# Tuning a nanobody against a DUF2249 protein

The target is a DUF2249 domain-containing protein from Pseudomonadota.

Target sequence: MPSHELDLRHLEAPEPMVRALDAANRLAPGGAVAIVAPRLPRPLLMELAHMGFDAEPEEAQADGSVRVVIRRPDDAETAA

The binder is a 112-residue nanobody, numbered sequentially along its chain.

Starting sequence: EVQLVESGGGLVQAGGSLRLSCVASGITLRNAVMAWYRQPPGNERDWVATIYTVGTEYADSVKGRFTVSRDNAKNTLYLQMNSLEPEDTATYYCWDVQKKIWGQGTLVTVSS

The two are predicted to dock like this:
Amino acid sequence: MPSHELDLRHLEAPEPMVRALDAANRLAPGGAVAIVAPRLPRPLLMELAHMGFDAEPEEAQADGSVRVVIRRPDDAETAA
Amino acid sequence: EVQLVESGGGLVQAGGSLRLSCVASGITLRNAVMAWYRQPPGNERDWVATIYTVGTEYADSVKGRFTVSRDNAKNTLYLQMNSLEPEDTATYYCWDVQKKIWGQGTLVTVSS
Repeated sequence: MPSHELDLRHLEAPEPMVRALDAANRLAPGGAVAIVAPRLPRPLLMELAHMGFDAEPEEAQADGSVRVVIRRPDDAETAA
Repeated sequence: EVQLVESGGGLVQAGGSLRLSCVASGITLRNAVMAWYRQPPGNERDWVATIYTVGTEYADSVKGRFTVSRDNAKNTLYLQMNSLEPEDTATYYCWDVQKKIWGQGTLVTVSS
């Protein structure tokens, strides 16, 4: 599903975190969205894990930015 | 039914300090992303600070002067404001980022 990604590199605080959390909260079970942060966003990753999402950072890009794929577990998979 | 109630506002001279409180009910602050905003008279609300479960962020205009914190045992969010300036005059609001709920606000007036 993440054929679209949210580029958060140009946003000023608090918008990158707000936008990422909003996007995660809109996911359907089993859904995913990608974000691009200007660097590895450790607070966001920990917050998403606390909320029950999977957040997988990719290797840093040439400009130091990090793409993170956020996935909401499928309700059936979570129950199993 | 989240409720947020701010307090601690008042009149203070420039250079002074105040600590604002935001008491939450209906949520556990340990698990919440919370923010402080302020609305100067006749202006839009401006972001002040955000506290995550594991970190904080501040607007440039307040960095080094304001500190956001929480007391999970009291379910209370704090904003310590030091070196206050007249431009800090505003109604201060706490905000639950995920639930999109505002408190009622507490007025801070900084006189020269």

The target's site spans the loop residues Ala13 and Pro14 and two helical stretches, Met17 to Arg26 and Met46 to Met51. Initially, the binder's framework Trp47 rests on target Ala13 and Pro14, its CDR2 loop meets target Met17, Met46 and Glu47, and its CDR3 Lys100 forms a salt bridge with target Asp22.

All structures and outcomes here are computed, not measured. Each round makes swaps in the baseline, the best design so far.

## Round 1

Problem: What happens on changing tyrosine 52 to histidine in CDR2 and valine 97 to leucine in CDR3?

Solution: The design ranks worse. Binder Tyr52 lies against target Met17 in the baseline, while Val97 grazes target Val18. The variant has no reliable placement, so its contacts cannot explain the loss.

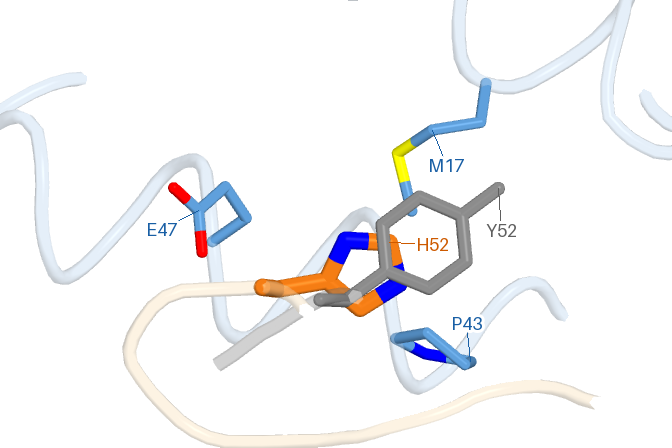
Tyrosine 52 to histidine near target Met17, Pro43 and Glu47, with the old side chain gray, the new one orange and target residues blue. Here and below, any dashes link polar atoms that lie close in one sampled model; the description keeps to bonds found in a majority of the models.

## Round 2

Problem: How does threonine 53 to leucine, in CDR2, fare?

Solution: The modelled interaction gets stronger, and this becomes the baseline. Leucine gives up threonine's side-chain hydrogen bond and packing with target Glu47 but keeps the backbone bond. The binder shifts: its Tyr52 reaches target Leu21, and its Val54 gains packing and a backbone bond with Glu47. The benefit may come from this reseating.

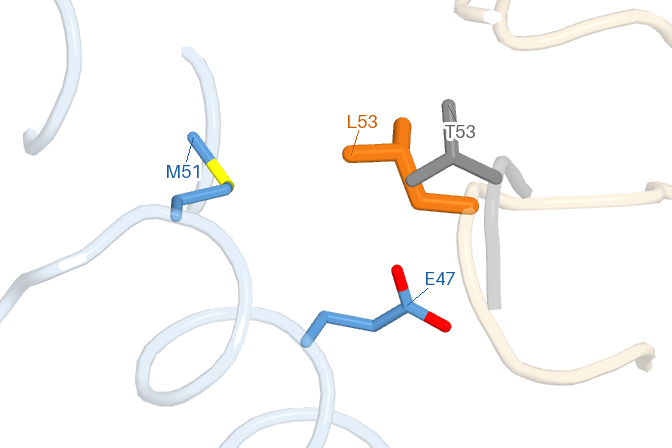
Threonine 53 to leucine near target Glu47 and Met51, with the old binder overlaid on the new pose.

## Round 3

Problem: What comes of valine 54 to isoleucine in CDR2 with glutamine 98 to leucine in CDR3?

Solution: The pair ranks far better and is carried forward. Binder Ile54 adds target Met46 to valine's contacts with Glu47 and His50. Leu98 nestles against target Leu21, Asp22 and Asn25, where glutamine had no lasting contact, and binder Leu53 gains target His50. More buried nonpolar surface probably helps, though the credit cannot be divided.

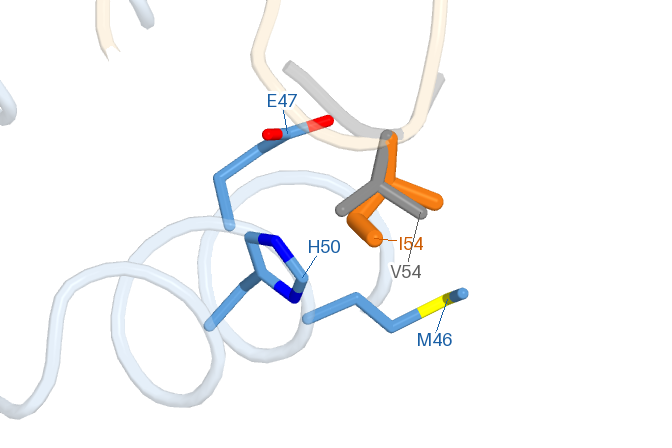
Valine 54 to isoleucine beside target Met46, Glu47 and His50.

## Round 4

Problem: How does CDR2 take tyrosine 52 to phenylalanine with isoleucine 54 to arginine?

Solution: The swaps are predicted to destabilize the complex greatly. Phe52 keeps tyrosine's contacts with target Met17, Leu21 and Glu47, but Arg54 stops packing against target Met46 and Glu47. Binder Leu53 loses target Met51, and Gly55 loses its backbone bond to Glu47. A charged chain may suit this spot poorly, but neither swap is isolated.

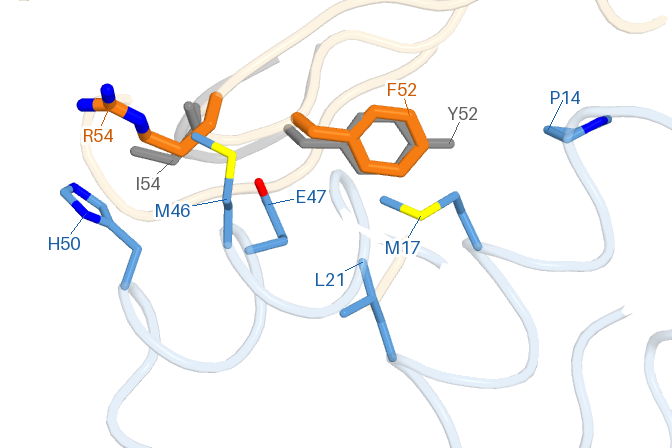
Tyrosine 52 to phenylalanine and isoleucine 54 to arginine near target Met17, Leu21, Met46 and Glu47.

## Round 5

Problem: What if tyrosine 52 to phenylalanine accompanies leucine 53 to histidine?

Solution: This ranks far worse. Phe52 again preserves the ring's contacts. His53 adds a hydrogen bond to target Glu47 but leaves Met51, while binder Ile54 loses target His50 and Gly55 loses its backbone bond. Either the disturbed loop or tyrosine's missing hydroxyl could matter.

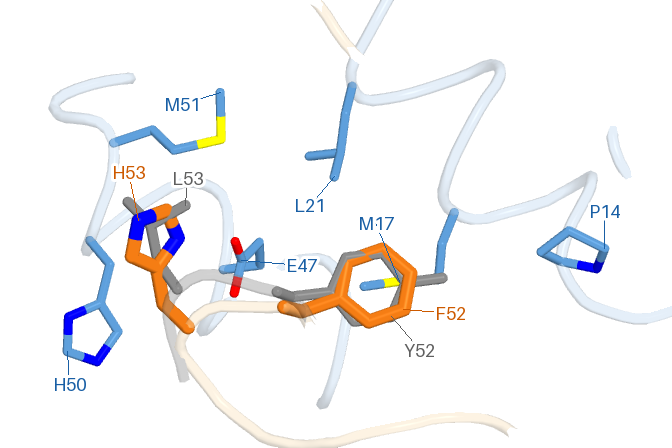
Tyrosine 52 to phenylalanine and leucine 53 to histidine near target Met17, Glu47, His50 and Met51.

## Round 6

Problem: What follows from leucine 53 to asparagine and glutamate 57 to arginine, both in CDR2?

Solution: They are expected to reduce affinity sharply. One removes the leucine lying on target His50 and Met51; the other reverses a charge that only brushes target Ala13, Pro14 and Met17. With no dependable pose, the cause stays open.

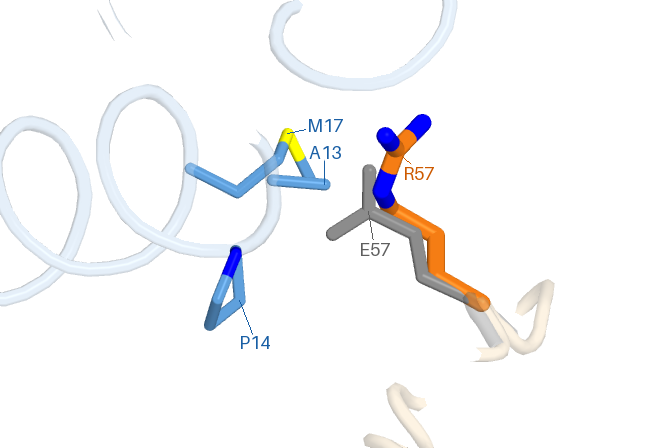
Glutamate 57 to arginine near target Ala13, Pro14 and Met17, with the variant overlaid on the earlier design's pose.

## Round 7

Problem: What do leucine 53 to tryptophan and glycine 55 to methionine do in CDR2?

Solution: The ranking is about level, so the baseline stays. Trp53 keeps target His50 and Met51 and adds packing on Leu21 and Glu47, while Met55 reaches target Pro43. Both backbone bonds to Glu47 survive, suggesting room for nonpolar bulk without a reward for it.

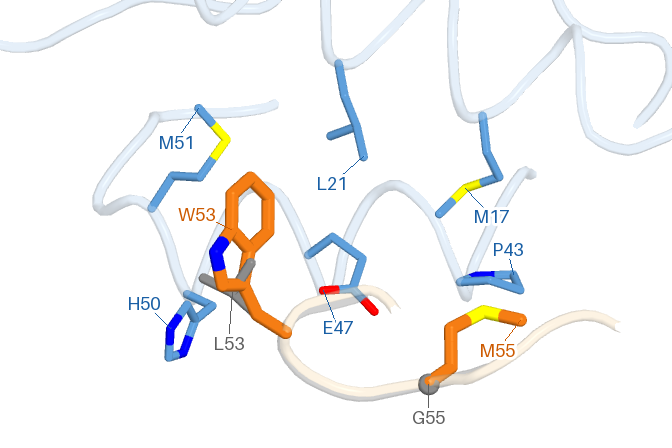
Leucine 53 to tryptophan and glycine 55 to methionine near target Leu21, Pro43, Glu47 and Met51.

## Round 8

Problem: How do glutamate 57 to tyrosine in CDR2 and valine 97 to isoleucine in CDR3 compare with the baseline?

Solution: The modelled interaction gets much weaker. Tyr57 only skims target Met17 and Pro43, and Ile97 sits on target Val18 as valine does. These small contact changes do not explain the drop.

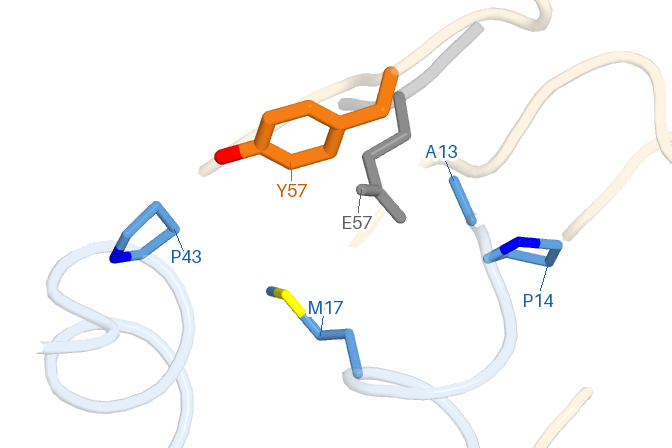
Glutamate 57 to tyrosine near target Ala13, Pro14, Met17 and Pro43.

## Round 9

Problem: What is the effect of leucine 98 to valine in CDR3?

Solution: It ranks far worse. Val98 touches target Met51 instead of Leu21, Asp22 and Asn25. Binder Tyr52 loses target Leu21, Leu53 loses Met51, and Ile54 loses its backbone bond. New contacts from CDR1 do not compensate. Leucine's longer reach appears important.

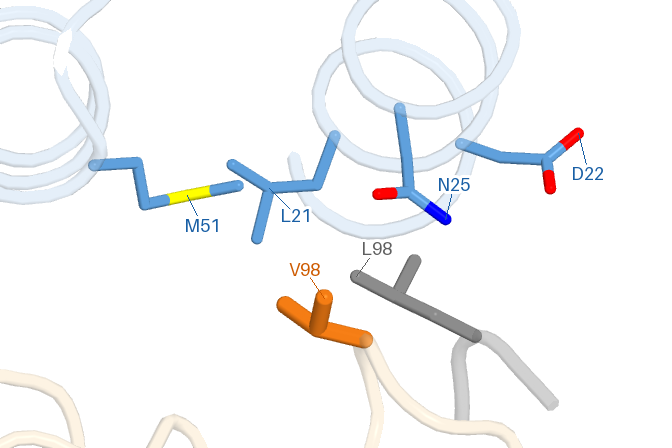
Leucine 98 to valine near target Leu21, Asp22, Asn25 and Met51.

## Round 10

Problem: Where does isoleucine 54 to methionine, in CDR2, leave the design?

Solution: The swap is expected to reduce affinity. Met54 retains target Met46, His50 and the backbone bond, but no longer packs against Glu47. Binder Leu53 loses target Met51, Gly55 its backbone bond, and Leu98 target Asp22. Branched isoleucine may brace the loop better than flexible methionine.

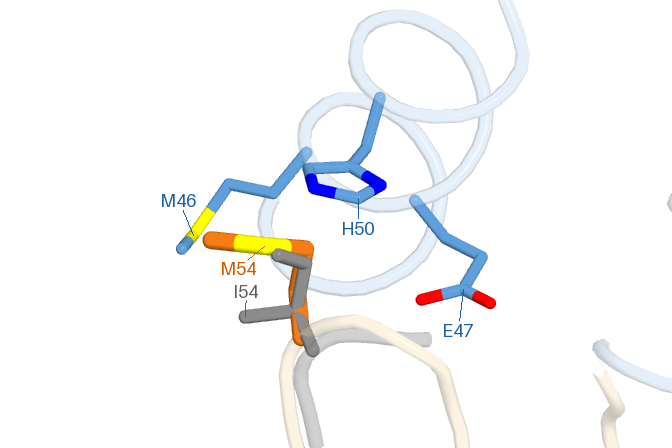
Isoleucine 54 to methionine beside target Met46, Glu47 and His50.

## Round 11

Problem: And isoleucine 54 to tryptophan?

Solution: A large destabilization is predicted. Trp54 hydrogen-bonds to target Met46's backbone but gives up His50 and its own backbone bond to Glu47. Binder Leu53, Gly55 and Leu98 suffer the same losses as with methionine. Shape seems to matter here beyond being nonpolar.

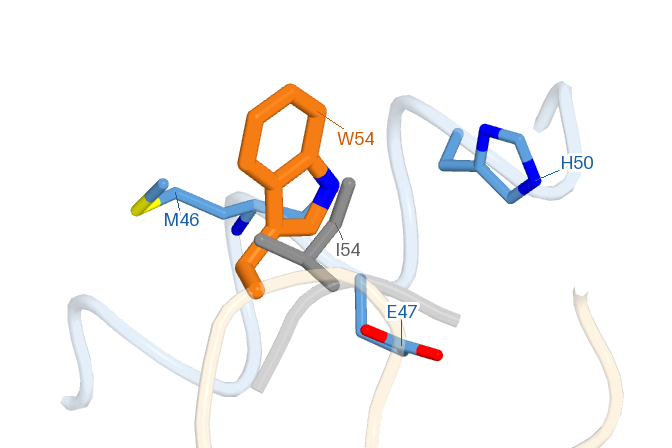
Isoleucine 54 to tryptophan beside target Met46, Glu47 and His50.

## Round 12

Problem: What results from threonine 50 to leucine with glutamate 57 to threonine, both in CDR2?

Solution: The pair ranks worse. Binder Thr50 only grazes target Pro14, whereas Leu50 presses on Met17; Thr57 makes no lasting contact. Despite gains elsewhere, binder Tyr52 loses target Leu21, Leu53 loses Met51, and Gly55 loses its backbone bond, which may outweigh the added packing.

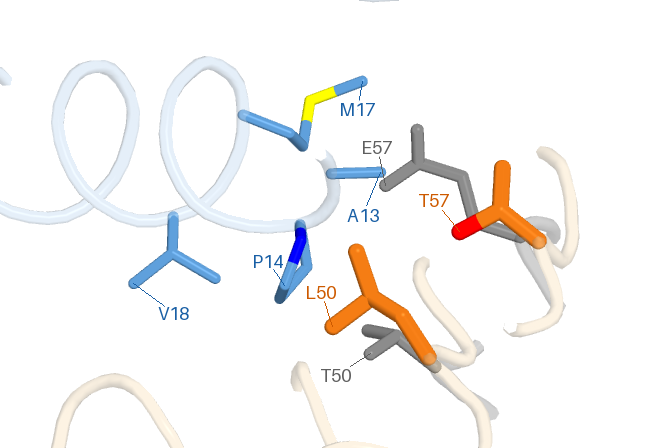
Threonine 50 to leucine and glutamate 57 to threonine near target Ala13, Pro14, Met17 and Val18.

## Round 13

Problem: What does glycine 55 to tyrosine, in CDR2, bring?

Solution: The modelled interaction is essentially unchanged, and the swap is not kept. Tyr55 lies against target Pro43, Met46 and Glu47 while preserving the backbone bond. As with methionine, extra packing here appears to add little.

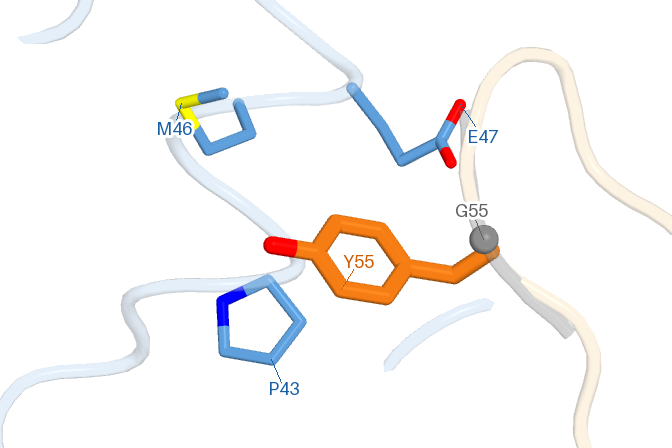
Glycine 55 to tyrosine beside target Pro43, Met46 and Glu47.

## Round 14

Problem: How does CDR2 respond to leucine 53 to aspartate with glycine 55 to lysine?

Solution: The modelled interaction weakens greatly. The binder shifts, with Asp53 hydrogen-bonding to target His50 but leaving Met51. Lys55 touches target Pro43 without the backbone bond to Glu47, and binder Ile54 loses His50. Burying charges may be costly, particularly an acid near Glu47.

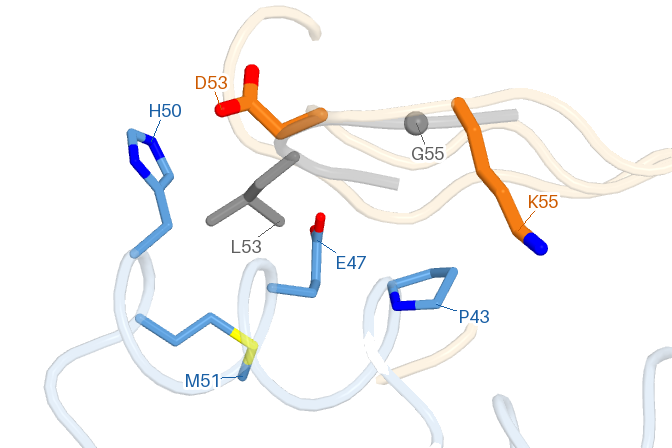
Leucine 53 to aspartate and glycine 55 to lysine near target Pro43, Glu47, His50 and Met51.

## Round 15

Problem: What about threonine 50 to valine with glutamate 57 to leucine?

Solution: These rank far worse. Both new side chains settle on target Pro14, and Leu57 also on Met17, where the originals hardly touch. Yet binder Tyr52, Leu53 and Gly55 lose the same contacts as in round 12. Filling this edge may pull CDR2 out of position.

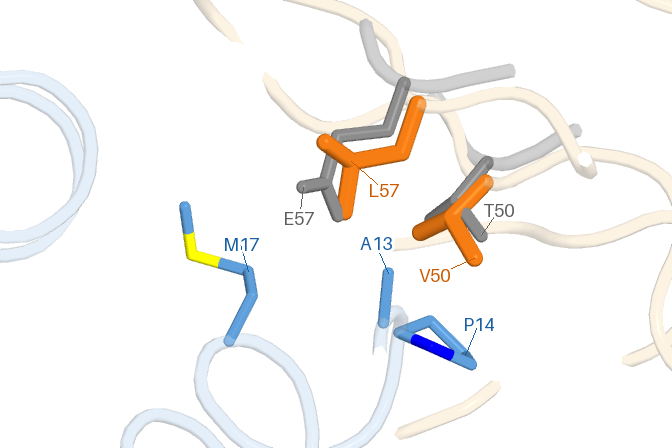
Glutamate 57 to leucine and threonine 50 to valine near target Ala13, Pro14 and Met17.

## Round 16

Problem: What does tyrosine 52 to threonine do in CDR2?

Solution: It is expected to reduce affinity greatly. No trustworthy pose emerges, but threonine is plausibly too short to span target Met17, Leu21 and Glu47 as tyrosine does.

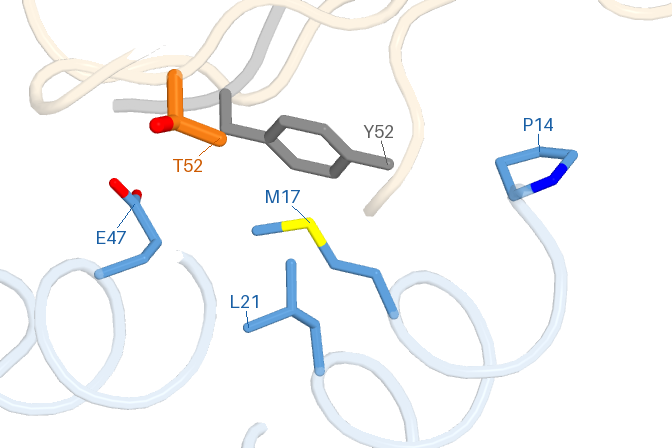
Tyrosine 52 to threonine near target Pro14, Met17, Leu21 and Glu47.

## Round 17

Problem: How do tyrosine 52 to asparagine in CDR2 and leucine 98 to arginine in CDR3 fare?

Solution: The design ranks far worse. Both side chains that meet target Leu21 give way to strongly polar ones. The model cannot place the variant reliably, so lost nonpolar packing is only a likely explanation.

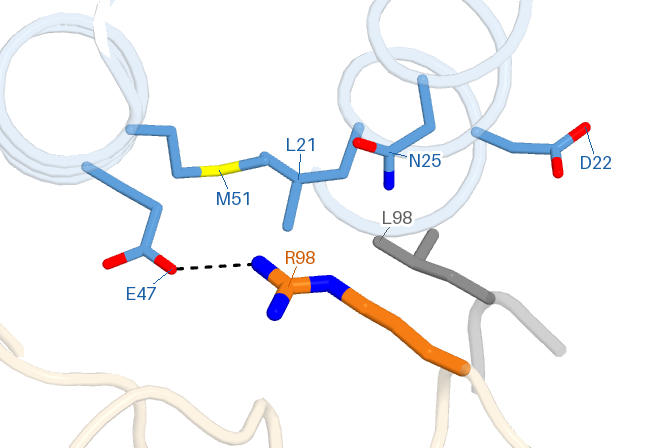
Leucine 98 to arginine near target Leu21, Asp22 and Asn25.

## Round 18

Problem: What happens when leucine 53 to histidine joins glutamate 57 to tryptophan in CDR2?

Solution: Together they are predicted to destabilize the complex. His53 again exchanges target Met51 for a hydrogen bond to Glu47, and Trp57 reaches target Pro43. Binder Ile54 loses target His50, Gly55 its backbone bond, and Leu98 target Asp22. The new contacts apparently cannot repay these losses.

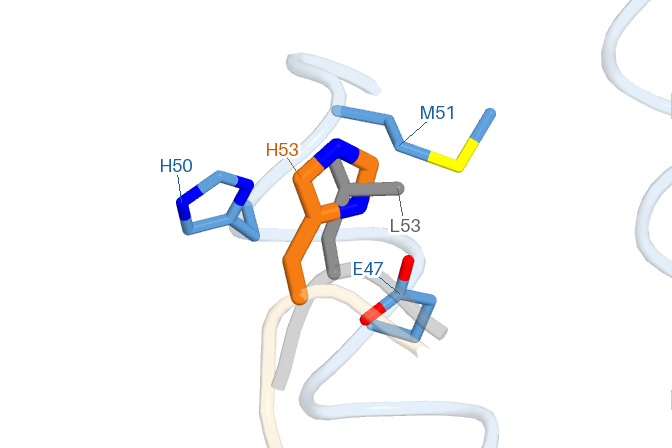
Leucine 53 to histidine beside target Glu47, His50 and Met51.

## Round 19

Problem: What is the result of tyrosine 52 to tryptophan in CDR2?

Solution: The modelled interaction gets far weaker. Trp52 keeps target Met17, Leu21 and Glu47 and adds Pro14 and Val18. The contacts do not explain the decline, though the larger ring may fit awkwardly.

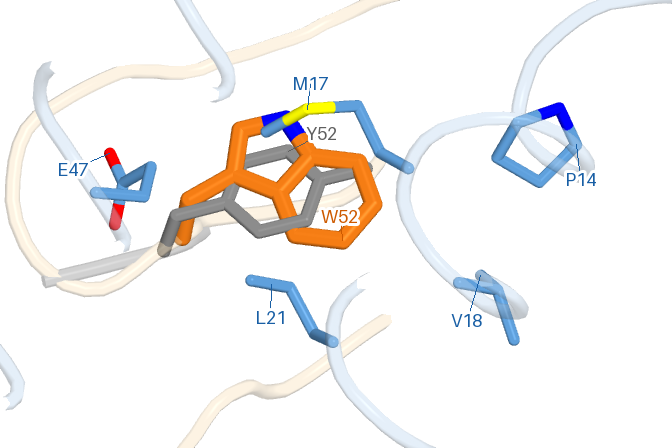
Tyrosine 52 to tryptophan among target Pro14, Met17, Val18, Leu21 and Glu47.

## What this target wants

The best design comes from round 3 and carries threonine 53 to leucine, valine 54 to isoleucine and glutamine 98 to leucine. It ranks far better than the start, with a confidently predicted interface.

Final sequence: EVQLVESGGGLVQAGGSLRLSCVASGITLRNAVMAWYRQPPGNERDWVATIYLIGTEYADSVKGRFTVSRDNAKNTLYLQMNSLEPEDTATYYCWDVLKKIWGQGTLVTVSS

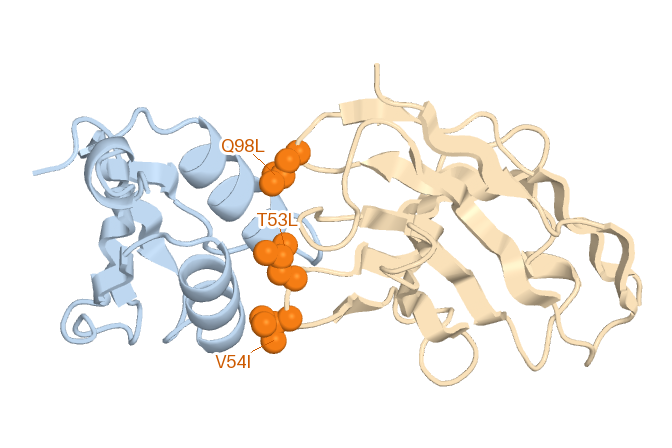
The final complex, with the target pale blue, the binder pale orange and the changed side chains as orange spheres.

In CDR2, the predictions favor Tyr52 across target Met17, Leu21 and Glu47, a nonpolar residue such as Leu53 on target His50 and Met51, and branched Ile54 against target Met46, Glu47 and His50. The backbones of binder positions 53 to 55 hydrogen-bond to Glu47, and position 55 tolerates bulk without benefit.

In CDR3, they favor Leu98 reaching target Leu21, Asp22 and Asn25, alongside Val97 on target Val18. Binder Trp47 still rests on target Ala13 and Pro14, and Lys100 pairs with target Asp22 despite the nearby positive Arg26; neither binder residue is varied.

The predictions discourage replacing binder Tyr52 or Ile54 and shortening Leu98. They also disfavor polar replacements for Leu53 and changes to Thr50 or Glu57, though these appear only in paired swaps. Added contacts are not favored when they cost CDR2 its packing and backbone bonds.